Designing a minibinder against a cyanobacterial cold-shock domain, one step at a time

The target is a CSD (cold-shock domain) containing protein from Cyanophyceae, and the binder is a 93-residue minibinder.

Target sequence: MADELAVSQQPKAFERPKLKATAAQVEREQGTVSKFSDIRGFGFIRGDHHEDIFVHFREIREAEQKLFPGDIVEFVLVKNEKGLNAKAVNVVKGAMH

Starting binder: QSLAEAYRRVFAGMPEEEVPLPPPGSPAYRALLLALDGEYAEEPSLEAVREVYERSRRAVERYIRRGIPISDEDKRFYLYSRRLFRRLRREAQ

Structure prediction before any mutation:
């Protein structure tokens, strides 16, 4: 299998972010984990309008700091120079695995 | 079976001396960049590389102990992270 995680990380094909959430509260979005490597410590989340939201293990607020494909998660969506990133990630509903 | 013996069996087809750091632009290089939060190409800190390597090592050990298969891509990633960590540690001494 090709290195699917690395290839799919292209920060492409998303609408330009306009502005951050308002200062009072940061809105949290939901999405589904499409890929995650425990050994590499990163993966990707598919949201309603974005397919490749990057998640690093440091941002995962679960015990062991890992996710499973199919997990429903909530997070803060952030755009930086490397693309779309998920921060403060929690599992809302675990996938059957 | 000891962890060292199990490790040798799991990595038998992939000796570390034959797994060089990946070239810029390759999928393997990009995986390192993502894991290091983009620091690899510029000047990764020893601390960032240590964190990535130690997480990778602990995960590999858990998988070996539990008999969970490790993909060739994840095996290479572990070896890349170990090689990078050892290089940077040596340069810091």
């Amino acid at each position: 299998m090709a290195d699917e995680l690395a290839v799919s990380q292209q920060p492409k094909a998303f609408e330009r972010p306009k502005l951050k959430a308002t200062a009072a509260q940061v809105e949290r979005e939901q999405g589904t984990v499409s890929k995650f490597s425990d050994i590499r410590g990163f993966g990707f989340i598919r949201g309603d309008h974005h397919e490749d939201i990057f998640v690093h293990f440091r941002e995962i607020r679960e015990a062991e700091q890992k996710l499973f494909p199919g997990d429903i998660v909530e997070f803060v969506l952030v755009k930086n120079e490397k693309g779309l990133n998920a921060k403060a990630v929690n599992v809302v509903k675990g996938a059957m695995h | 079976q000891s962890l060292a013996e199990a490790y040798r069996r799991v990595f038998a087809g992939m000796p570390e001396e034959e797994v060089p750091l990946p070239p810029p632009g390759s999928p393997a290089y990009r995986a390192l960049l993502l894991a290091l939060d983009g620091e690899y190409a510029e000047e990764p800190s020893l601390e960032a590389v240590r964190e990535v390597y130690e997480r990778s090592r602990r995960a590999v050990e858990r998988y070996i102990r539990r008999g969970i298969p490790i993909s060739d891509e994840d095996k290479r990633f572990y070896l890349y992270s170990r090689r990078l960590f050892r290089r940077l540690r040596r340069e810091a001494q």

The structures here are computed, and so are the verdicts on binding, which rest on how well each predicted interface scored and not on any measurement.

Step 1 was Y63H, on the binder's third helix. It seems that this variant binds the target about as strongly as the best design so far, which at this point was the starting design; that is a prediction, like every verdict below. Y63 had packed against the target's D38 and hydrogen-bonded to it. H63 kept the packing and reached I39 as well, but lost the hydrogen bond. Nearby, the binder's R62 and R66 formed salt bridges with the target's E64, which may have offset the loss. The change was not carried forward.

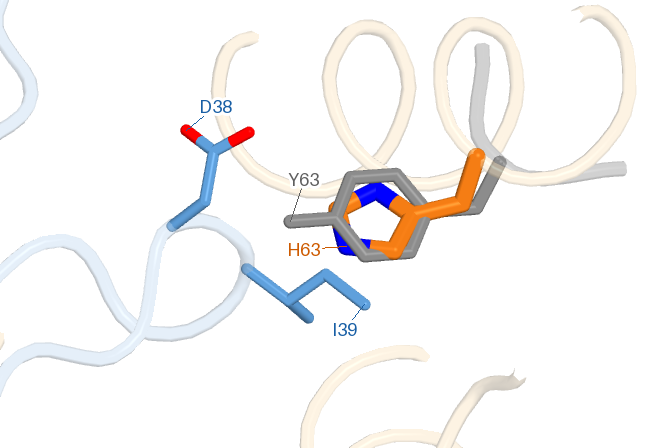
Close-up of Y63H, with the old side chain in gray, the new one in orange and the target's D38 and I39 in blue. Dashes in these pictures mark polar contacts in a single prediction; the text follows the consensus of the predictions, so the two can differ.

Step 2 was R30I, on the binder's second helix. With this change, predicted binding came out about equal to that of the best design so far. R30 had lain against the target's A6 and Q9, with its side chain hydrogen-bonded to their backbone. I30 held no lasting contact with the target. Losing a charged, polar side chain cost nothing visible, so those contacts probably contributed little in this pose. The starting design stayed in place.

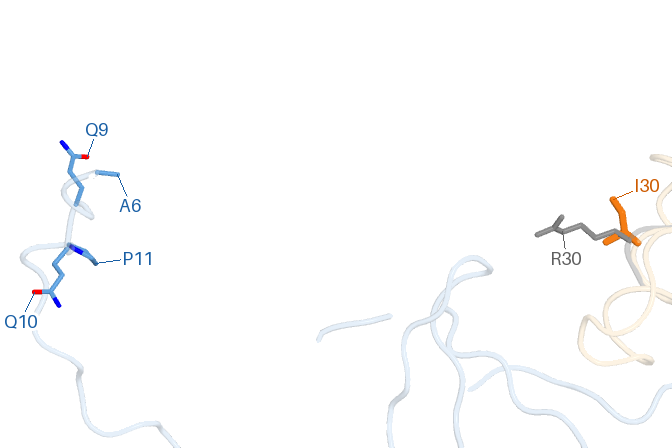
Close-up of R30I, with the target's A6, Q9, Q10 and P11.

Step 3 combined R55F/A59G/Y63H, all on helix 3. As a result, predicted affinity increased, and all three changes were carried forward. R55 had made a salt bridge with the target's D38, hydrogen bonds to the backbone of D38 and Q65, and contacts with G41 and F57. F55 gave up the charge but spread over D38, I39, G41, F57 and Q65. G59 made only slight contact where A59 had rested on D38 and I39, while H63 this time did hydrogen-bond to D38. A broad aromatic surface facing F57 may have helped. Y63H alone had made no difference, but the gain can't be divided between the other two changes or their combination.

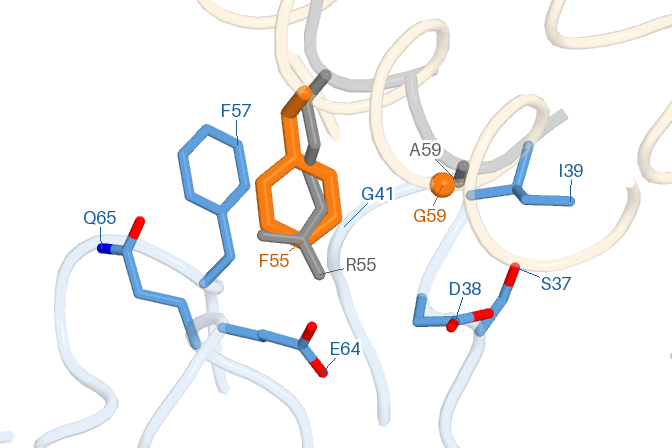
Close-up of R55F and A59G, with the target's D38, I39, G41, F57 and Q65 among the residues drawn.

Step 4 was E51V/F55V/E73F, spread over helices 3 and 4. Set against the best design so far, this variant was predicted to do far worse. The binder settled in a different pose. E51 had paired with the target's R58, but V51 touched nothing steadily. V55 met only R40, in place of the five residues F55 had covered. F73 packed on K35, S37 and F42, where E73 had hardly met the target. Valine is smaller than phenylalanine and can't replace glutamate's charge, which may have loosened the original arrangement, though the three changes can't be separated.

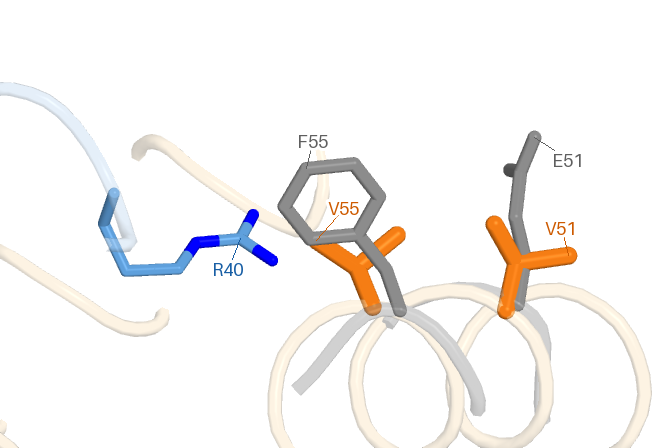
Close-up of E51V and F55V near the target's R40, with the old binder laid onto the new pose.

Step 5 was R66G, on helix 3. The predicted affinity call was flat: no real change from the best design so far. R66 had formed a salt bridge with the target's E64 while sitting near the like-charged K66. G66 has no side chain and made no steady contact. The attraction and the repulsion may roughly have cancelled, so removing both changed little. R66 stayed.

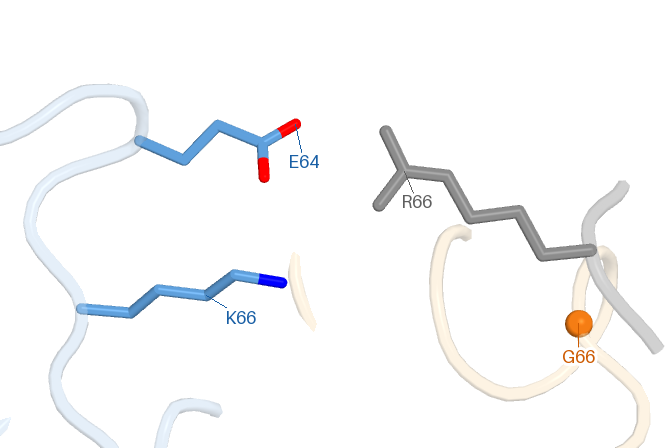
Close-up of R66G, with the target's E64 and K66.

Step 6 was A31T/F55S/R58M, on helices 2 and 3. It seems that this variant binds the target far less strongly than the best design so far, as predicted. T31 still packed on the target's F42 and added R40. S55 kept only F57 from F55's wide set of contacts. The binder's own R58 had only grazed Q65, and M58 made no steady contact. Serine is small and polar, so the lost aromatic surface at position 55 is a likely contributor, but the step doesn't isolate it.

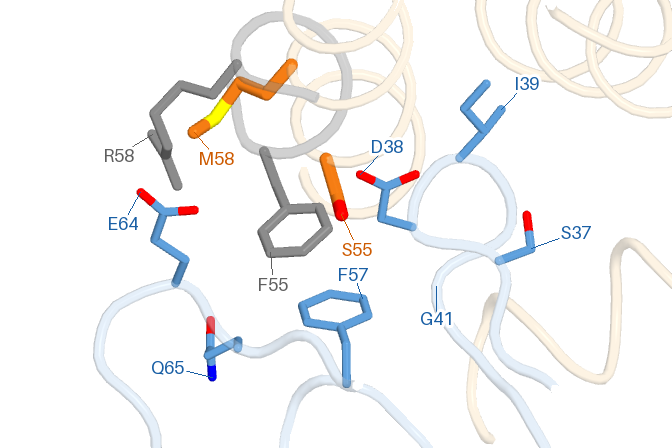
Close-up of F55S and R58M, with the target's D38, I39, G41, F57 and Q65 among the residues drawn.

Step 7 was A31R/A35L/H63E. With these changes, predicted binding came out weaker than for the best design so far. The binder shifted in its pose. R31 lost A31's contact with the target's F42. L35 still packed on F42, but the backbone hydrogen bond from position 35 to H56 was gone. E63 replaced a hydrogen bond to D38 with a negative charge close to that same acid, and this repulsion may have hurt. L34 also came away from F42 and F54, while Y40 gained contact with E81 and K82.

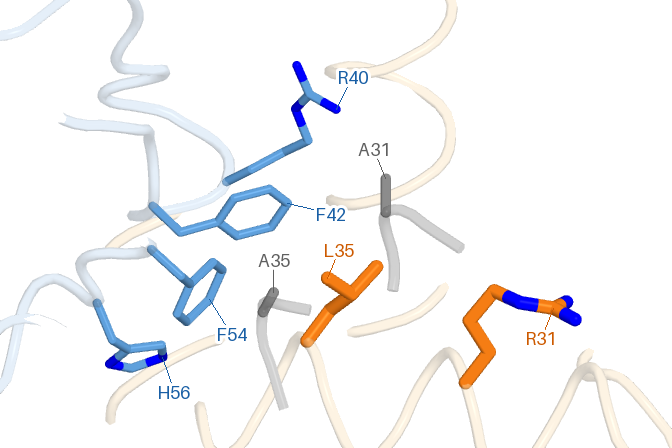
Close-up of A31R and A35L, with the target's R40, F42, F54 and H56.

Step 8 was L36P, in the loop after helix 2. As a result, predicted affinity increased, and P36 was carried forward. L36 had made no steady contact, whereas P36 formed a backbone hydrogen bond to the target's R58. The pose shifted too: P27 now packed on F42, F44 and F54, while L34 left F42 and F54 and A35 left F42. Placing nonpolar P27 against three aromatic residues may explain part of the gain.

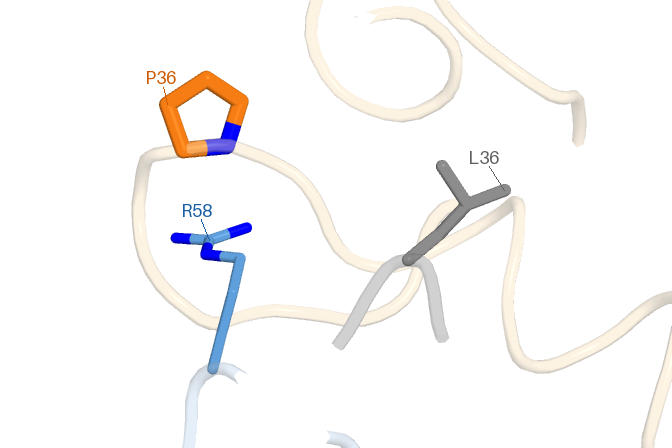
Close-up of L36P near the target's R58, with the old binder laid onto the new pose.

Step 9 was F55T/D74V/F77M, on helices 3 and 4. Compared with the best design so far, the variant was predicted to fall far behind. Before the change, F55 packed on the target's D38, G41 and F57; D74 hydrogen-bonded to S37, touched I39 and paired with R40; and F77 lay against R40. Afterwards the binder could not be placed reliably, so its new contacts can't be read. Valine can't supply D74's charge, and threonine is much smaller than phenylalanine, but which loss mattered most is unknown.

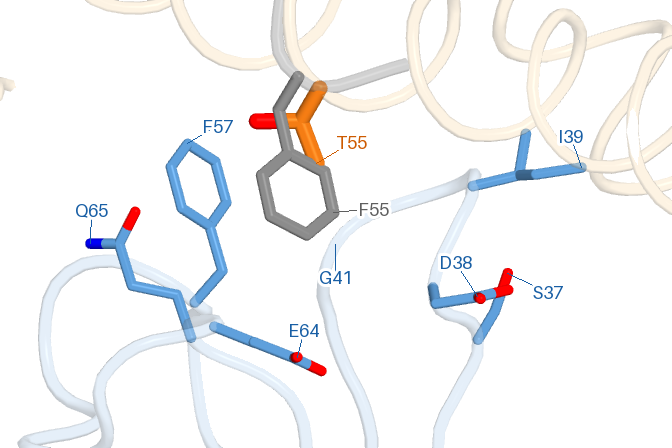
Close-up of F55T, laid onto the earlier design's pose, with the target's D38, G41 and F57 among the residues drawn.

Step 10 was F55R, which put the starting residue back at that position. The affinity prediction was flat, level with the best design so far. R55 regained its salt bridge with the target's D38 and its hydrogen bonds to the backbone of D38 and Q65, and kept the packing on G41 and F57. In exchange, S56 and R62 lost hydrogen bonds to the target's backbone. Charge and aromatic surface seem to be comparable solutions here. F55 stayed.

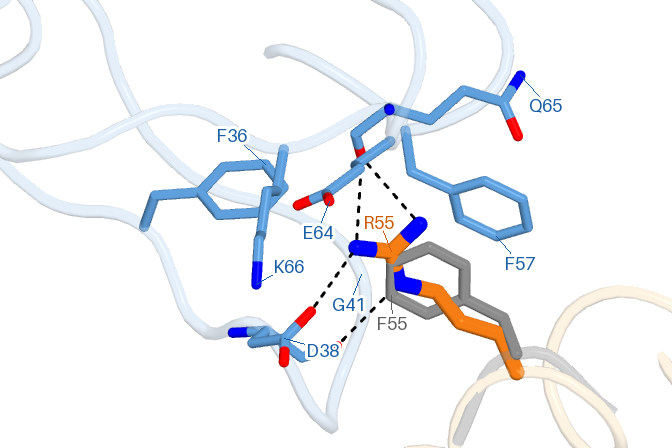
Close-up of F55R, with the target's D38, G41, F57 and Q65 among the residues drawn.

Step 11 was L34E/A35Y/F55L. It seems that this variant binds the target less strongly than the best design so far, by prediction. E34 gained a salt bridge with the target's K82, and Y35 packed on F54, H56, R58 and E59 with a hydrogen bond to E59. Yet the backbone hydrogen bonds from positions 34 and 35 to R58 disappeared, as did those from R30 to L84 and from G38 to K87. L55 kept only F57. The new contacts apparently didn't repay these losses.

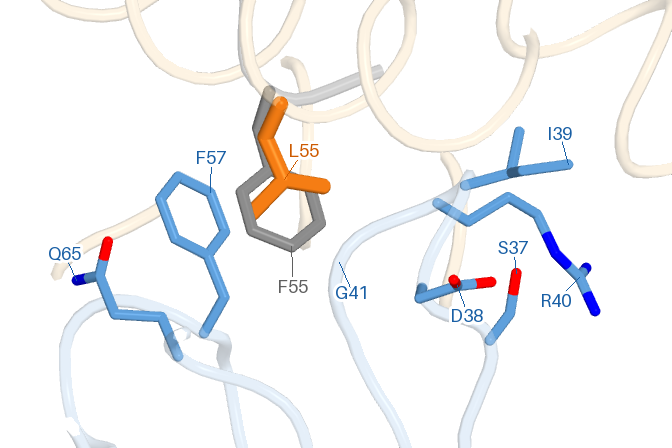
Close-up of F55L, with the target's D38, G41 and F57 among the residues drawn.

Step 12 was L34K, in the same loop. With it, predicted binding came out about equal to that of the best design so far. K34 still packed on the target's H56 and R58, and it added E59, with a salt bridge. It also came near the like-charged K87, and the backbone hydrogen bonds from positions 34 and 35 to R58 were lost. The new charge pair may have balanced those costs. L34 stayed.

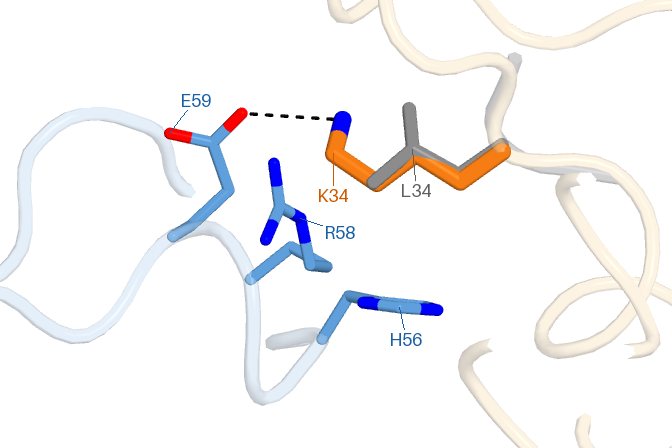
Close-up of L34K, with the target's H56, R58 and E59.

Step 13 was A31Q/P36K/A41M. As a result, predicted affinity decreased. Q31's side chain hydrogen-bonded to the target's H56 and to the backbone of R40, but position 31 lost its own backbone hydrogen bond to H56. K36 lost P36's backbone hydrogen bond to R58, and M41 found no steady contact. R30 also dropped its hydrogen bonds to L84 and N85. Lysine beside the positively charged R58 is a plausible problem, though not an isolated one.

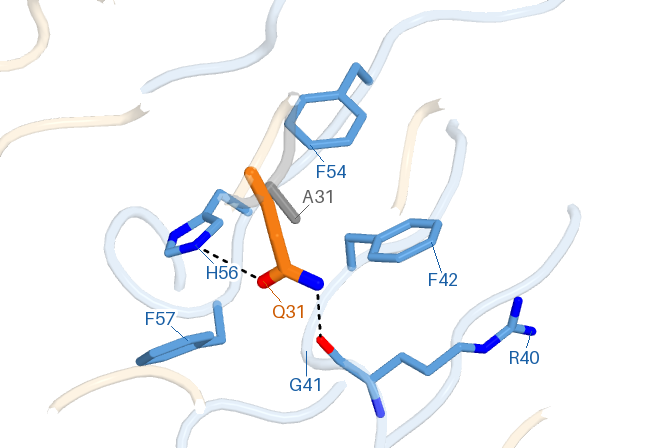
Close-up of A31Q, with the target's R40, F42 and H56 among the residues drawn.

Step 14 was A28D/E51K/R62I. Against the best design so far, this variant was predicted to perform about equally. D28 kept A28's packing on the target's F42 and gained a salt bridge with R40. K51 still touched R58 but lost the salt bridge, and I62 lost R62's salt bridge and hydrogen bond to D38. The new pair at D28 may have compensated for the others. None of the three was kept.

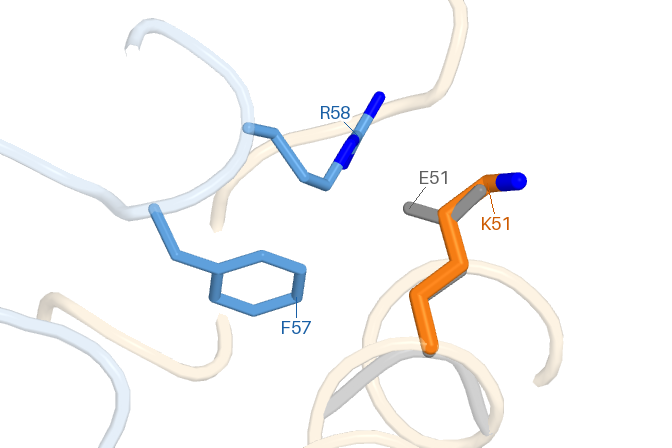
Close-up of E51K, with the target's F57 and R58.

Step 15 was Y40P/E42D/F55N. The predicted affinity moved down from that of the best design so far. P40 swapped Y40's contacts with the target's F54 and N85 for N80 and K82. D42 lost E42's salt bridge with K82 while staying close to the like-charged E81. N55 hydrogen-bonded to the backbone of D38 but packed only on F57. Less aromatic surface at 40 and 55 may have contributed, but the changes came together.

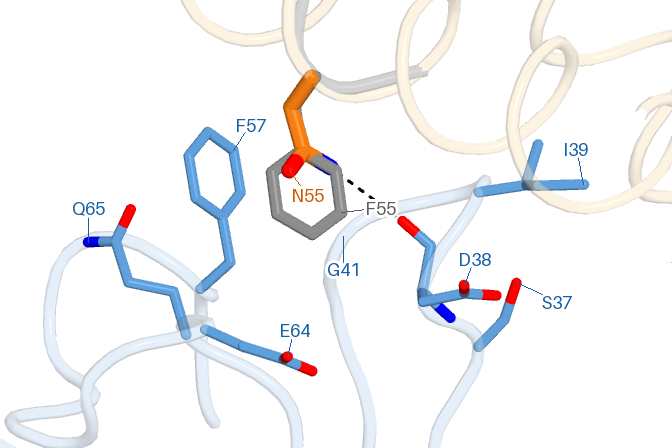
Close-up of F55N, with the target's D38, G41 and F57 among the residues drawn.

Step 16 was A31V/E42L/E51K. It seems that this variant binds the target about as strongly as the best design so far, again as predicted. V31 kept the packing on the target's F42 and the backbone hydrogen bond to H56, and added contact with F54 and H56. L42 and K51 gave up salt bridges with K82 and R58. The extra nonpolar contact at 31 may have offset that. The design was left unchanged.

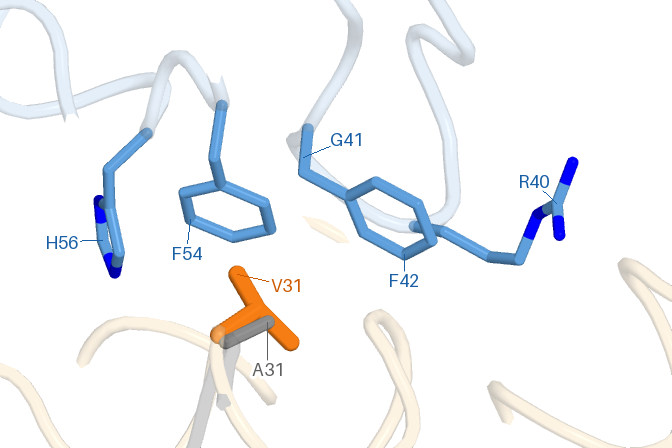
Close-up of A31V, with the target's F42, F54 and H56 among the residues drawn.

Step 17 was A31L alone. With it, predicted binding came out weaker than for the best design so far. L31 touched the same three residues as V31 had, F42, F54 and H56, but lost the backbone hydrogen bond to H56. P27 also left F54, and P36 lost its hydrogen bond to R58. Leucine's extra bulk may have pushed this segment out of place, even though Y40 gained contacts.

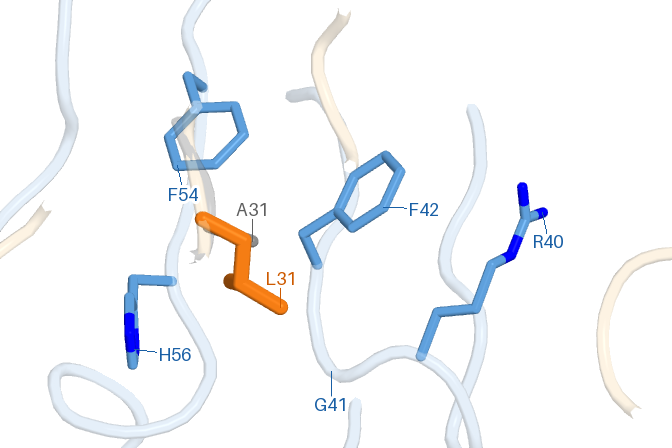
Close-up of A31L, with the target's F42, F54 and H56 among the residues drawn.

The best design overall was therefore the one from step 8: the starting binder with L36P/R55F/A59G/Y63H. It was predicted to bind far better than the start.

Final binder: QSLAEAYRRVFAGMPEEEVPLPPPGSPAYRALLLAPDGEYAEEPSLEAVREVYEFSRRGVERHIRRGIPISDEDKRFYLYSRRLFRRLRREAQ

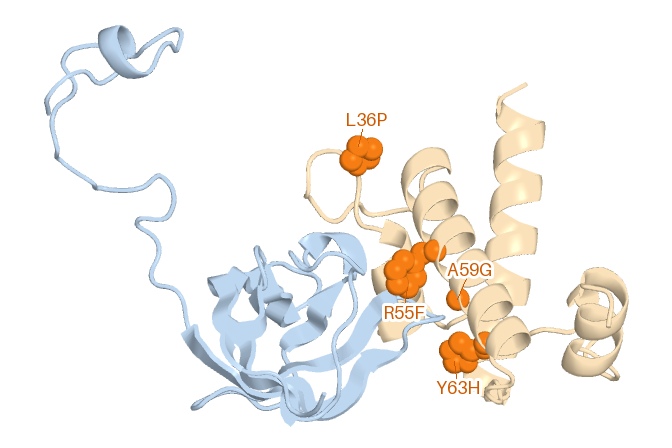
The whole final complex, with the target in pale blue, the binder in pale orange and the side chains that differ from the start as orange spheres.

What do the predictions favor against this target? Around F42, F54 and H56, they favor a small nonpolar residue at binder position 31. Alanine worked and valine was tolerated within a set; leucine alone was worse, and arginine, glutamine and threonine appeared only in losing sets. Proline at 36 was a clear gain on its own, accompanied by a backbone hydrogen bond to R58 and by P27 packing on the aromatic residues.

Facing D38, G41 and F57, position 55 favors a large side chain, either phenylalanine or arginine. Valine, serine, threonine, leucine and asparagine all came in losing sets, so small or short replacements look risky, if not individually proven so. Near D38, histidine at 63 suits the site, and an added acid is best avoided. On helix 4, the acids at 73 and 74 pair with R40, and F77 packs on it; replacing them coincided with the heaviest losses, always alongside a change at 55.

Other positions look more forgiving. Lysine at 34 and glycine at 66 were neutral, and the salt bridge from E51 to R58 could be lost in sets that still held level. R30 was neutral when replaced, but only before the pose shifted and gave it new partners, so its present role remains untested.